Editing an antibody Fv against an immunity protein 40 domain

The target is an immunity protein 40 domain-containing protein from Parachlamydiales: MIQSCIKKKILEKAVSLEKFGMNDLAWEKDAAVTLINSLMNDDIGILGGSVYKIDSNNFMPMYDNWSCNPDSKEVSKDFNFRSKTRALEYINKYPIYLDERILFSLVFTEDVD

The starting Fv, numbered sequentially along each chain: VH: QVQLVQSGAEVKKPGSSVKVSCKASGGFFGFGRLSWVRQAPGQGLEWMGWIKISSGKTNYAQKFQGRVIITADESSNTAYMELNSLKSEDTAVYYCAKQDYQPGPNGRFQPLGALGIWGQGTMVTVSS VL: DIVLTQTPLSLPVSLGDQASISCRSSQSILNIFGTYNLHWYLQKPGQSPKLLIYKVSNRLSGVPDRFSGSGSGTDFTLKISRVEAEDLGVYFCSQKSKKYLITFGAGTKLELK

A model of the two together, with the target as the first chain:
């Protein structure tokens, strides 16, 4: 569960994908990185994410995504750290060209209420 | 797929305590929350509380606050529910239940948000 | 407190009938991601509850397509297009909300006339 005044401000930076036919949220790079860092001490992991591009009124899945599933017998604390680290690596390395608006959706190990 | 196997039926006297175990095999025991849900004979389902397995943090339904203790041991893949100061109205089947995950189109696990994995139930009878 | 009210409490049918079960919440259960953690379970006599539909309308793998879920706001519905003998039992709706826990509806018994 994502909550707190600090997490609320980060969630307010989310872009709703509802007007593009998706019932989900996505973040621009800086907001996504800030969100993941704010969760680093939280008991939650990131199973992966997807990359989207917004071009005027067009929504484009980039088909780029990543997954991070637990290893056999990996304890959840280690997985939570590893999976957030993997997400940060992916997002920070993702190429964003001039004038592109790139968004990242995230899949957490906990469903959000 | 995670499977949950519970300890056997118990008969208890009023005023005593019961501790029911729930052992997981396969899958990802340490992720998400494990819930305890009870069902008195002929009645509906009643959520008692949950534990976030990795942290040990608990939330209890107000009705059970102060009488229920939920614990988990990630190293043995086992959760426990202890109910104290038993009364005859505590006679019920007690279930452990856990959030399920399913692979998505690209093999990534997705949380369902629902209690998709249930133990077989443990009958606890409280009688004089 | 969130209360789920199911109607009807008993639903007698003939095999092959359509069946419709209502679940109404005492307040909105929409979360910050624009989704509802509203789920449907079937419990057959002597068995544990089994998940059928999660997040309003998503069938669990192996659930026949004659089951469908719908709804928004406070009003949710489970429909069975053609009732078969294996569908008989007690149906529960359930919700998971923000920090206020899990609740179940009282159940709807689907039974033969």
């Amino acid at each position: 569960m994502i909550q707190s005044c600090i997490k609320k401000k980060i969630l307010e930076k989310a872009v709703s994908l509802e007007k593009f036919g998706m019932n989900d949220l996505a973040w621009e790079k800086d907001a996504a990185v800030t969100l993941i860092n704010s969760l680093m001490n939280d008991d939650i992991g990131i199973l992966g994410g997807s990359v989207y591009k917004i071009d005027s009124n067009n929504f484009m899945p980039m088909y780029d995504n990543w997954s991070c599933n637990p290893d056999s017998k990996e304890v959840s604390k280690d997985f939570n750290f590893r999976s957030k680290t993997r997400a940060l690596e992916y997002i920070n390395k993702y190429p964003i060209y001039l004038d592109e608006r790139i968004l990242f959706s995230l899949v957490f190990t906990e469903d959000v209420d | 797929q995670v499977q949950l196997v519970q300890s056997g039926a118990e008969v208890k006297k009023p005023g005593s305590s019961v501790k029911v175990s729930c052992k997981a095999s396969g899958g990802f025991f340490g992720f998400g929350r494990l819930s305890w849900v009870r069902q008195a004979p002929g009645q509906g389902l009643e959520w008692m509380g949950w534990i976030k397995i990795s942290s040990g943090k608990t939330n209890y339904a107000q009705k059970f606050q102060g009488r229920v203790i939920i614990t988990a041991d990630e190293s043995s893949n086992t959760a426990y529910m202890e109910l104290n100061s038993l009364k005859s109205e505590d006679t019920a089947v007690y279930y452990c239940a856990k959030q399920d995950y399913q692979p998505g189109p690209n093999g990534r696990f997705q949380p369902l948000g629902a209690l998709g994995i249930w133990g077989q139930g443990t009958m606890v009878t409280v009688s004089s | 407190d969130i209360v789920l009210t199911q109607t009807p409490l008993s639903l007698p049918v003939s095999l092959g009938d359509q069946a419709s079960i209502s679940c109404r919440s005492s307040q909105s259960i929409l979360n910050i991601f624009g989704t509802y953690n509203l789920h449907w379970y079937l419990q057959k006599p002597g068995q544990s509850p089994k998940l059928l539909i999660y997040k309003v309308s998503n069938r669990l793998s192996g659930v026949p397509d004659r089951f469908s879920g719908s709804g928004s706001g406070t009003d949710f519905t489970l429909k069975i297009s053609r009732v078969e003998a294996e569908d008989l039992g007690v149906y529960f709706c359930s919700q998971k909300s923000k920090k206020y826990l899990i609740t179940f509806g009282a159940g709807t018994k689907l039974e033969l006339k």

All structures and binding outcomes here are computer predictions, not measurements.

1. What happens with heavy-chain p.Gly32Leu/p.Arg108Leu? Gly32 grazes target Glu110, while Arg108 in CDR-H3 lies across target Leu47, Gly48, Gly49, Ser67 and Val107 and hydrogen-bonds to the backbone of Gly49 and Trp66. Predicted affinity falls sharply, and the starting design stays. The model cannot place this variant reliably, so its contacts are unknown. Leucine might crowd CDR-H1 or fit poorly at 108, but the two effects cannot be separated.

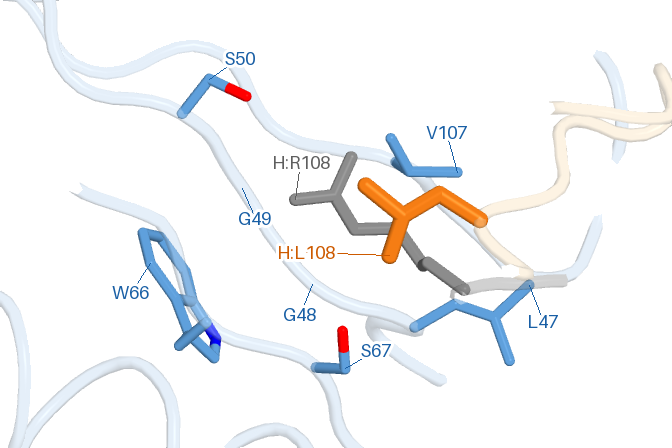
Heavy-chain p.Arg108Leu is laid onto the starting pose near target Leu47, Gly49, Trp66 and Val107, with the old side chain gray, the new one orange and the target blue. Only one of the repeated predictions is pictured each time, with dashes for its possible hydrogen bonds; only those that persist from model to model count as bonds in the text.

2. Heavy-chain Phe31 in CDR-H1 rests against target Pro70, Phe79 and Thr109, and light-chain Lys98 in CDR-L3 brushes target Asp113. What follows from heavy-chain p.Phe31Ala/light-chain p.Lys98Met? Predicted affinity hardly moves, and neither edit is kept. Ala31 has no lasting contact, and Met98 only skims target Val112 and Asp113. The aromatic ring seems to contribute less than its contacts suggest.

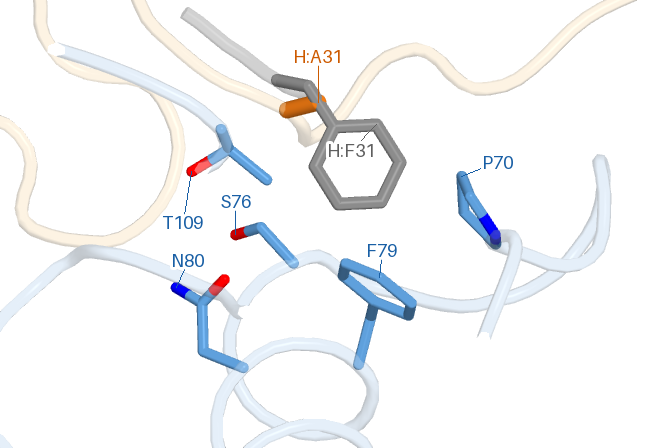
Heavy-chain p.Phe31Ala is shown with target Pro70, Phe79 and Thr109.

3. How does light-chain p.Lys98Glu fare, reversing a charge at the edge of target Asp113? The variant is expected to bind about as well as the starting design, which stays. Glu98 makes no persistent contact, so this position is probably too peripheral for charge to matter. The salt bridge from heavy-chain Lys52 to target Glu110 also disappears, without evident cost.

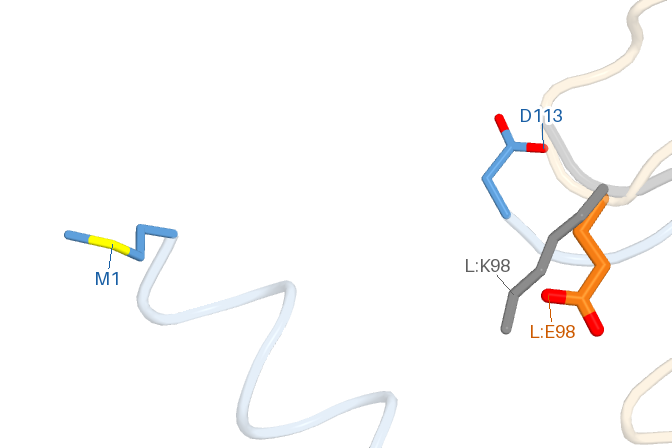
Light-chain p.Lys98Glu is shown with target Met1 and Asp113.

4. Next door, light-chain Lys99 has no regular contact with the target. What does p.Lys99Gly do? Predicted affinity rises, making this the best design so far. The Gly99 backbone hydrogen-bonds to target Asp113, and light-chain Tyr100 gains a bond to that residue's backbone. Removing a long side chain may let CDR-L3 settle against the end of the target chain.

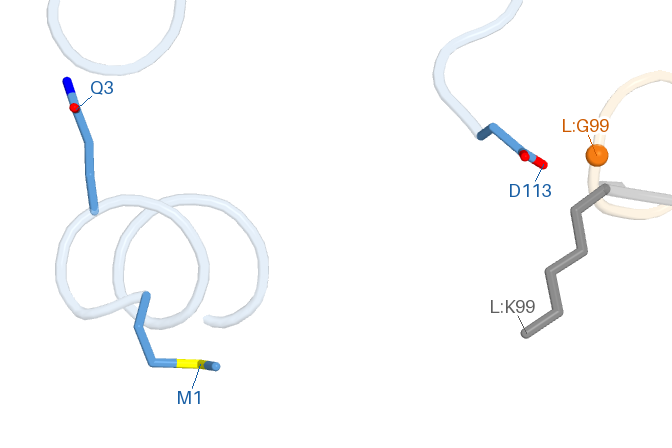
Light-chain p.Lys99Gly is shown with target Met1, Gln3 and Asp113.

5. Heavy-chain Phe28 in CDR-H1 touches target Pro70, Glu74, Val75 and Ser76, while light-chain Tyr100 lies against target Asp113 and bonds to the backbone of Asp111 and Asp113. Where does heavy-chain p.Phe28Tyr/light-chain p.Tyr100His lead? The variant is expected to be a stronger binder, and both edits are carried forward. Tyr28 retains most of the packing and adds hydrogen bonds to the backbone of target Glu74 and Ser76, plausibly through its hydroxyl. The smaller His100 sits against target Glu110 and Asp111, keeping the Asp111 backbone bond. Either edit, or both, could be responsible.

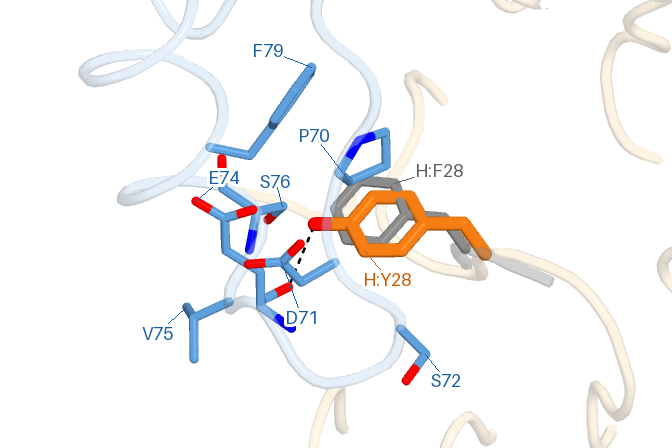
Heavy-chain p.Phe28Tyr is shown with target Pro70, Glu74, Val75 and Ser76.

6. What is the effect of heavy-chain p.Tyr28Gly/p.Lys52Ile? Tyr28 holds the target's Pro70 to Ser76 stretch, and Lys52 in CDR-H2 contacts target Asp43, bonds to its backbone and pairs with Glu110. Predicted affinity falls, and both edits are dropped. Gly28 makes only a backbone bond to target Ser72, while Ile52 touches Asp43 without polar bonds. Losing the ring and placing a hydrocarbon beside acidic residues are both plausible costs, though the Glu110 salt bridge has vanished harmlessly before.

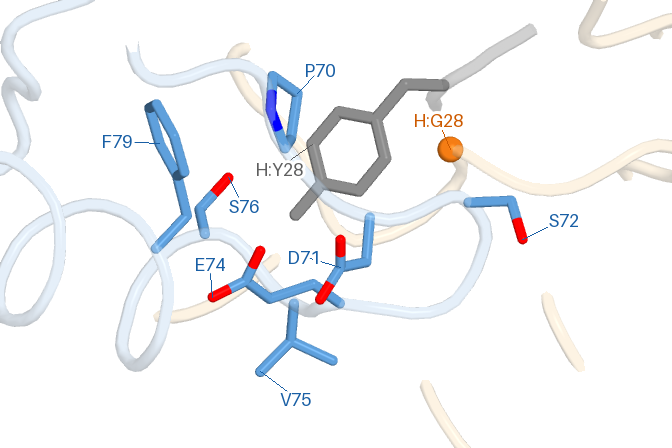
Heavy-chain p.Tyr28Gly is shown with target Pro70, Ser72, Glu74 and Ser76.

7. Heavy-chain Arg108 now covers target Gly48, Gly49 and Ser67 and retains its bonds to the target backbone, while heavy-chain Pro111 touches target Val107. What comes of p.Arg108Tyr/p.Pro111Met? Predicted affinity holds level, so the best design so far stands. Tyr108 hydrogen-bonds to target Ser50 and leans on Val107, and Met111 reaches Leu47 and Thr109. These gains may offset the arginine's lost bonds and the contacts that heavy-chain Tyr101 gives up at target Leu47 and Thr109.

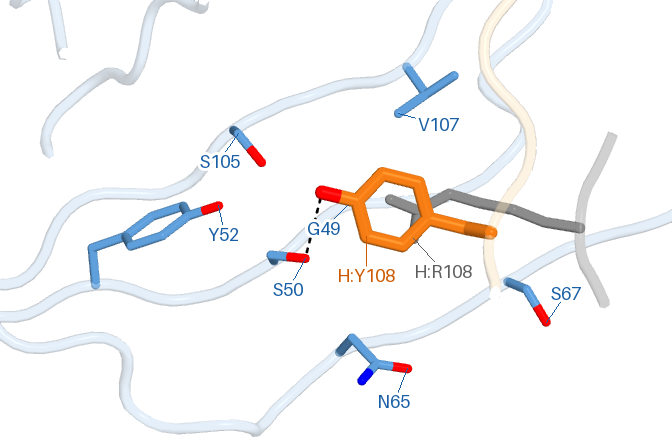
Heavy-chain p.Arg108Tyr is shown with target Gly49, Ser50, Ser67 and Val107.

8. Heavy-chain Gly113 in CDR-H3 makes no lasting contact with the target. How does p.Gly113Leu change things? A weaker binder is expected, and glycine stays. Leu113 presses against target Glu110, while light-chain His100 loses its contact there and heavy-chain Gln110 leaves target Val107. A bulky nonpolar group probably suits this acidic spot poorly, or the loop may need glycine's flexibility.

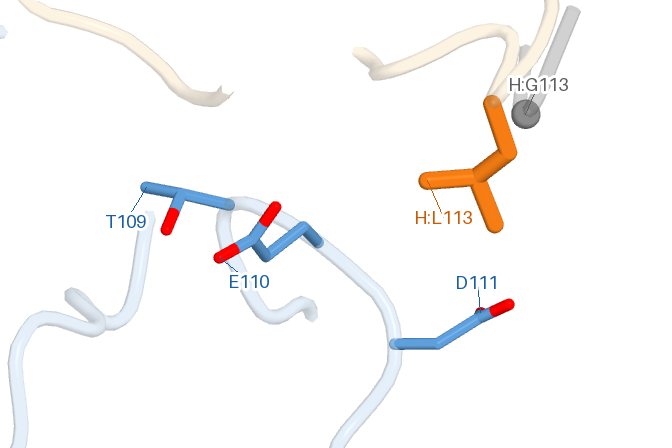
Heavy-chain p.Gly113Leu is shown with target Thr109, Glu110 and Asp111.

9. What about heavy-chain p.Phe109Leu, at a CDR-H3 residue that meets target Leu47, Asn69 and Pro70 and bonds to Asn69 through its backbone? Predicted affinity is essentially unchanged, and the edit is not adopted. Leu109 loses Pro70 but keeps the other contacts, suggesting that a smaller hydrophobic side chain suffices.

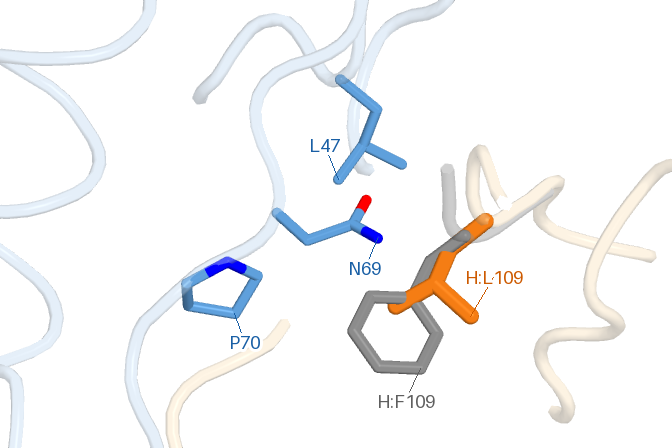
Heavy-chain p.Phe109Leu is shown with target Leu47, Asn69 and Pro70.

10. With heavy-chain Arg108 still over target Gly48, Gly49 and Ser67, and heavy-chain Phe109 against target Leu47, Asn69 and Pro70, how does p.Arg108Ile/p.Phe109Leu turn out? Predicted affinity rises, and the variant becomes the best design so far. Ile108 nestles against target Leu47, Gly48, Gly49, Asn65 and Val107, while Leu109 retains only glancing contacts. Heavy-chain Asn106 switches its hydrogen bond from target Asn65 to Ser50.

Because p.Phe109Leu alone made no difference, Ile108 is the likely source of the gain, at least beside Leu109. Its compact, branched shape may suit the strand surface left open by the two target glycines. Hydrophobicity alone is no guarantee, since leucine at 108 fared far worse when paired with heavy-chain p.Gly32Leu.

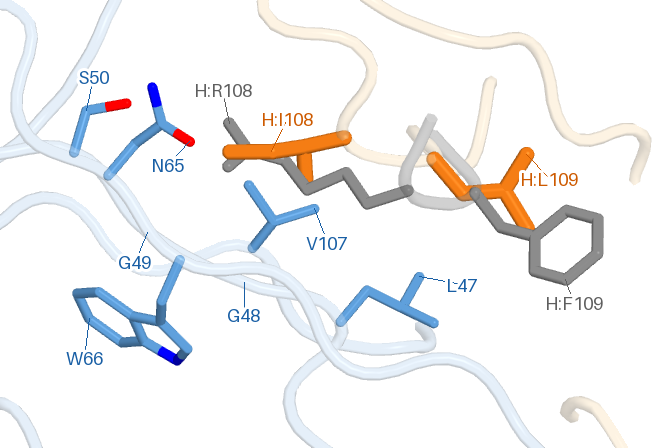
Heavy-chain p.Arg108Ile/p.Phe109Leu is shown with target Leu47, Gly48, Gly49, Asn65 and Val107.

11. Heavy-chain Tyr101 in CDR-H3 touches target Leu47 and Thr109 and bonds to the Thr109 backbone. Light-chain Phe33 in CDR-L1 sits among target Leu11, Leu25, Trp27, Phe108 and Val112. What does heavy-chain p.Tyr101Pro/light-chain p.Phe33Asp bring? The variant is expected to be a weaker binder and is set aside. Pro101 has no stable contact, and Asp33 keeps only Leu25. A carboxylate is a poor chemical match for this hydrophobic patch, but proline may also disturb CDR-H3, so neither edit can be singled out.

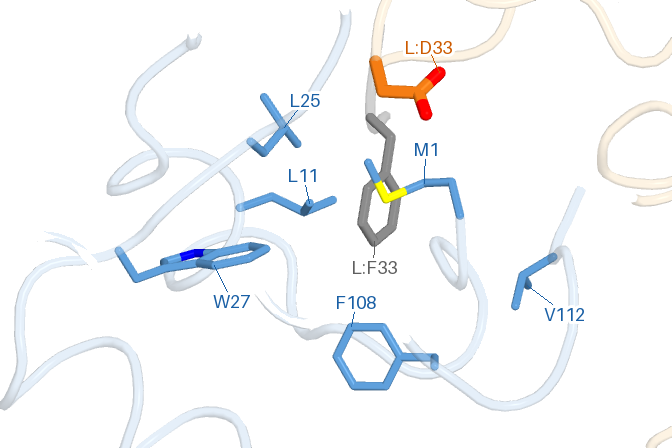
Light-chain p.Phe33Asp is shown with target Leu11, Leu25, Trp27, Phe108 and Val112.

12. Light-chain Ile32 in CDR-L1 rests on target Leu11. What results from p.Ile32Leu? Predicted affinity stays about the same, and isoleucine remains. Leu32 touches the same target residue, so this contact apparently accepts either branching pattern.

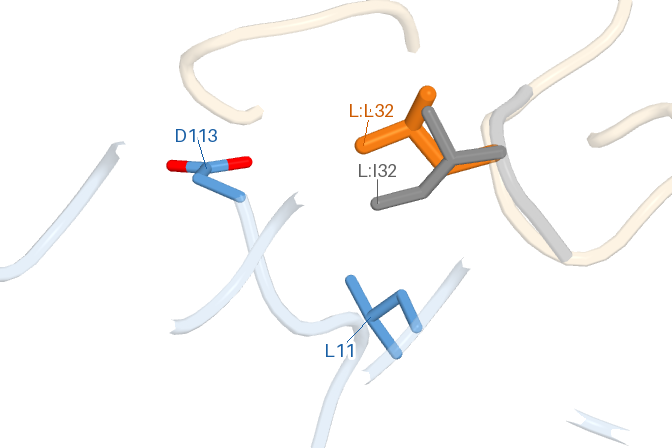
Light-chain p.Ile32Leu is shown with target Leu11 and Asp113.

13. Light-chain Gly99 bonds to target Asp113 through its backbone. How does p.Gly99Ser compare? No real change in affinity is predicted, and glycine is retained. Ser99 has no consistent contact, but light-chain His100 gains a hydrogen bond to Asp113. The earlier benefit at 99 may therefore reflect a small residue replacing lysine more than any bond unique to glycine.

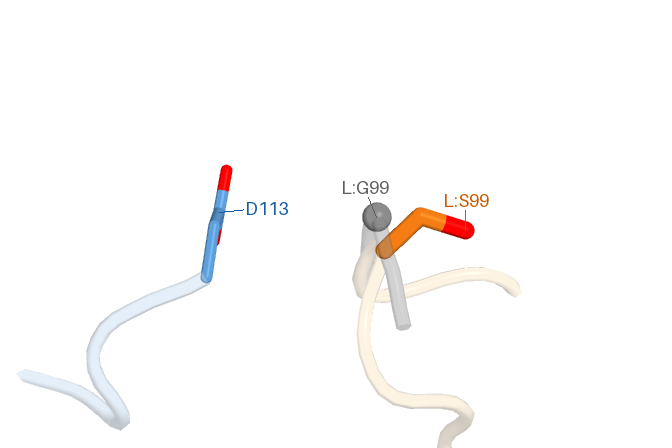
Light-chain p.Gly99Ser is shown with target Asp113.

14. Heavy-chain Phe31 now contacts target Leu47, Pro70, Phe79 and Thr109, whereas light-chain Val56 in CDR-L2 has no regular target partner. What happens with heavy-chain p.Phe31Leu/light-chain p.Val56Ala? The variant is expected to bind about equally well, and neither edit is kept. Leu31 preserves every contact except Leu47, and Ala56 also has no regular partner. Together with the earlier alanine, this suggests that position 31 is tolerant.

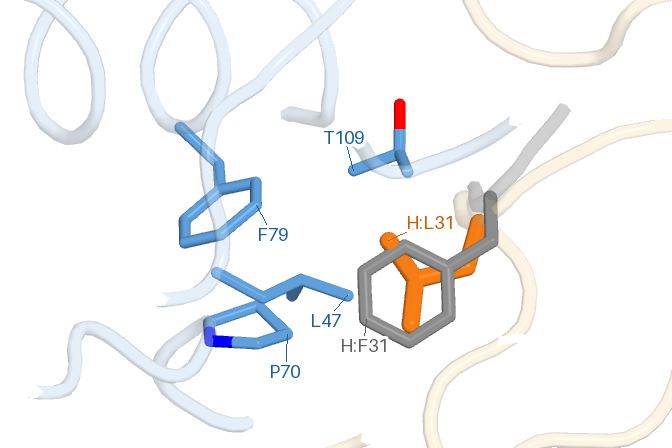
Heavy-chain p.Phe31Leu is shown with target Leu47, Pro70, Phe79 and Thr109.

The best design overall is variant 10, which carries heavy-chain p.Phe28Tyr/p.Arg108Ile/p.Phe109Leu and light-chain p.Lys99Gly/p.Tyr100His. Its interface is modelled with confidence, and its predicted affinity is far above that of the starting design.

Its sequence: VH: QVQLVQSGAEVKKPGSSVKVSCKASGGYFGFGRLSWVRQAPGQGLEWMGWIKISSGKTNYAQKFQGRVIITADESSNTAYMELNSLKSEDTAVYYCAKQDYQPGPNGILQPLGALGIWGQGTMVTVSS VL: DIVLTQTPLSLPVSLGDQASISCRSSQSILNIFGTYNLHWYLQKPGQSPKLLIYKVSNRLSGVPDRFSGSGSGTDFTLKISRVEAEDLGVYFCSQKSKGHLITFGAGTKLELK

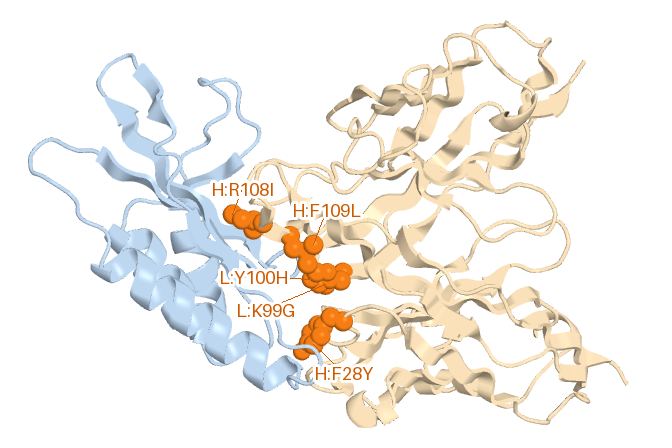
The whole final complex is shown with the target pale blue, the binder pale orange and the side chains that differ from the start as orange spheres.

The predictions favor a binder that matches nonpolar patches closely and offers hydrogen bonds to the loops around them. Isoleucine at heavy-chain 108, beside Leu109, suits the strand surface formed by target Leu47, Gly48, Gly49 and Val107. Along the target's acidic tail, from Glu110 to Asp113, a small residue such as glycine or serine is favored at light-chain 99.

Other preferences rest on paired edits and are less certain. They are tyrosine at heavy-chain 28 for target Pro70 to Ser76, histidine at light-chain 100 for target Glu110 and Asp111, lysine at heavy-chain 52 for target Asp43 and Glu110, tyrosine at heavy-chain 101 for target Leu47 and Thr109, and phenylalanine at light-chain 33 for the patch around target Leu25 and Trp27. Heavy-chain 31 and 109 and light-chain 32, 56 and 98 tolerate the substitutions tried.

The predictions disfavor a bulky leucine at heavy-chain 113, beside target Glu110. They also argue against stripping the ring from heavy-chain 28 together with the charge from 52, against combining proline at heavy-chain 101 with an acid at light-chain 33, and most strongly against paired leucines at heavy-chain 32 and 108.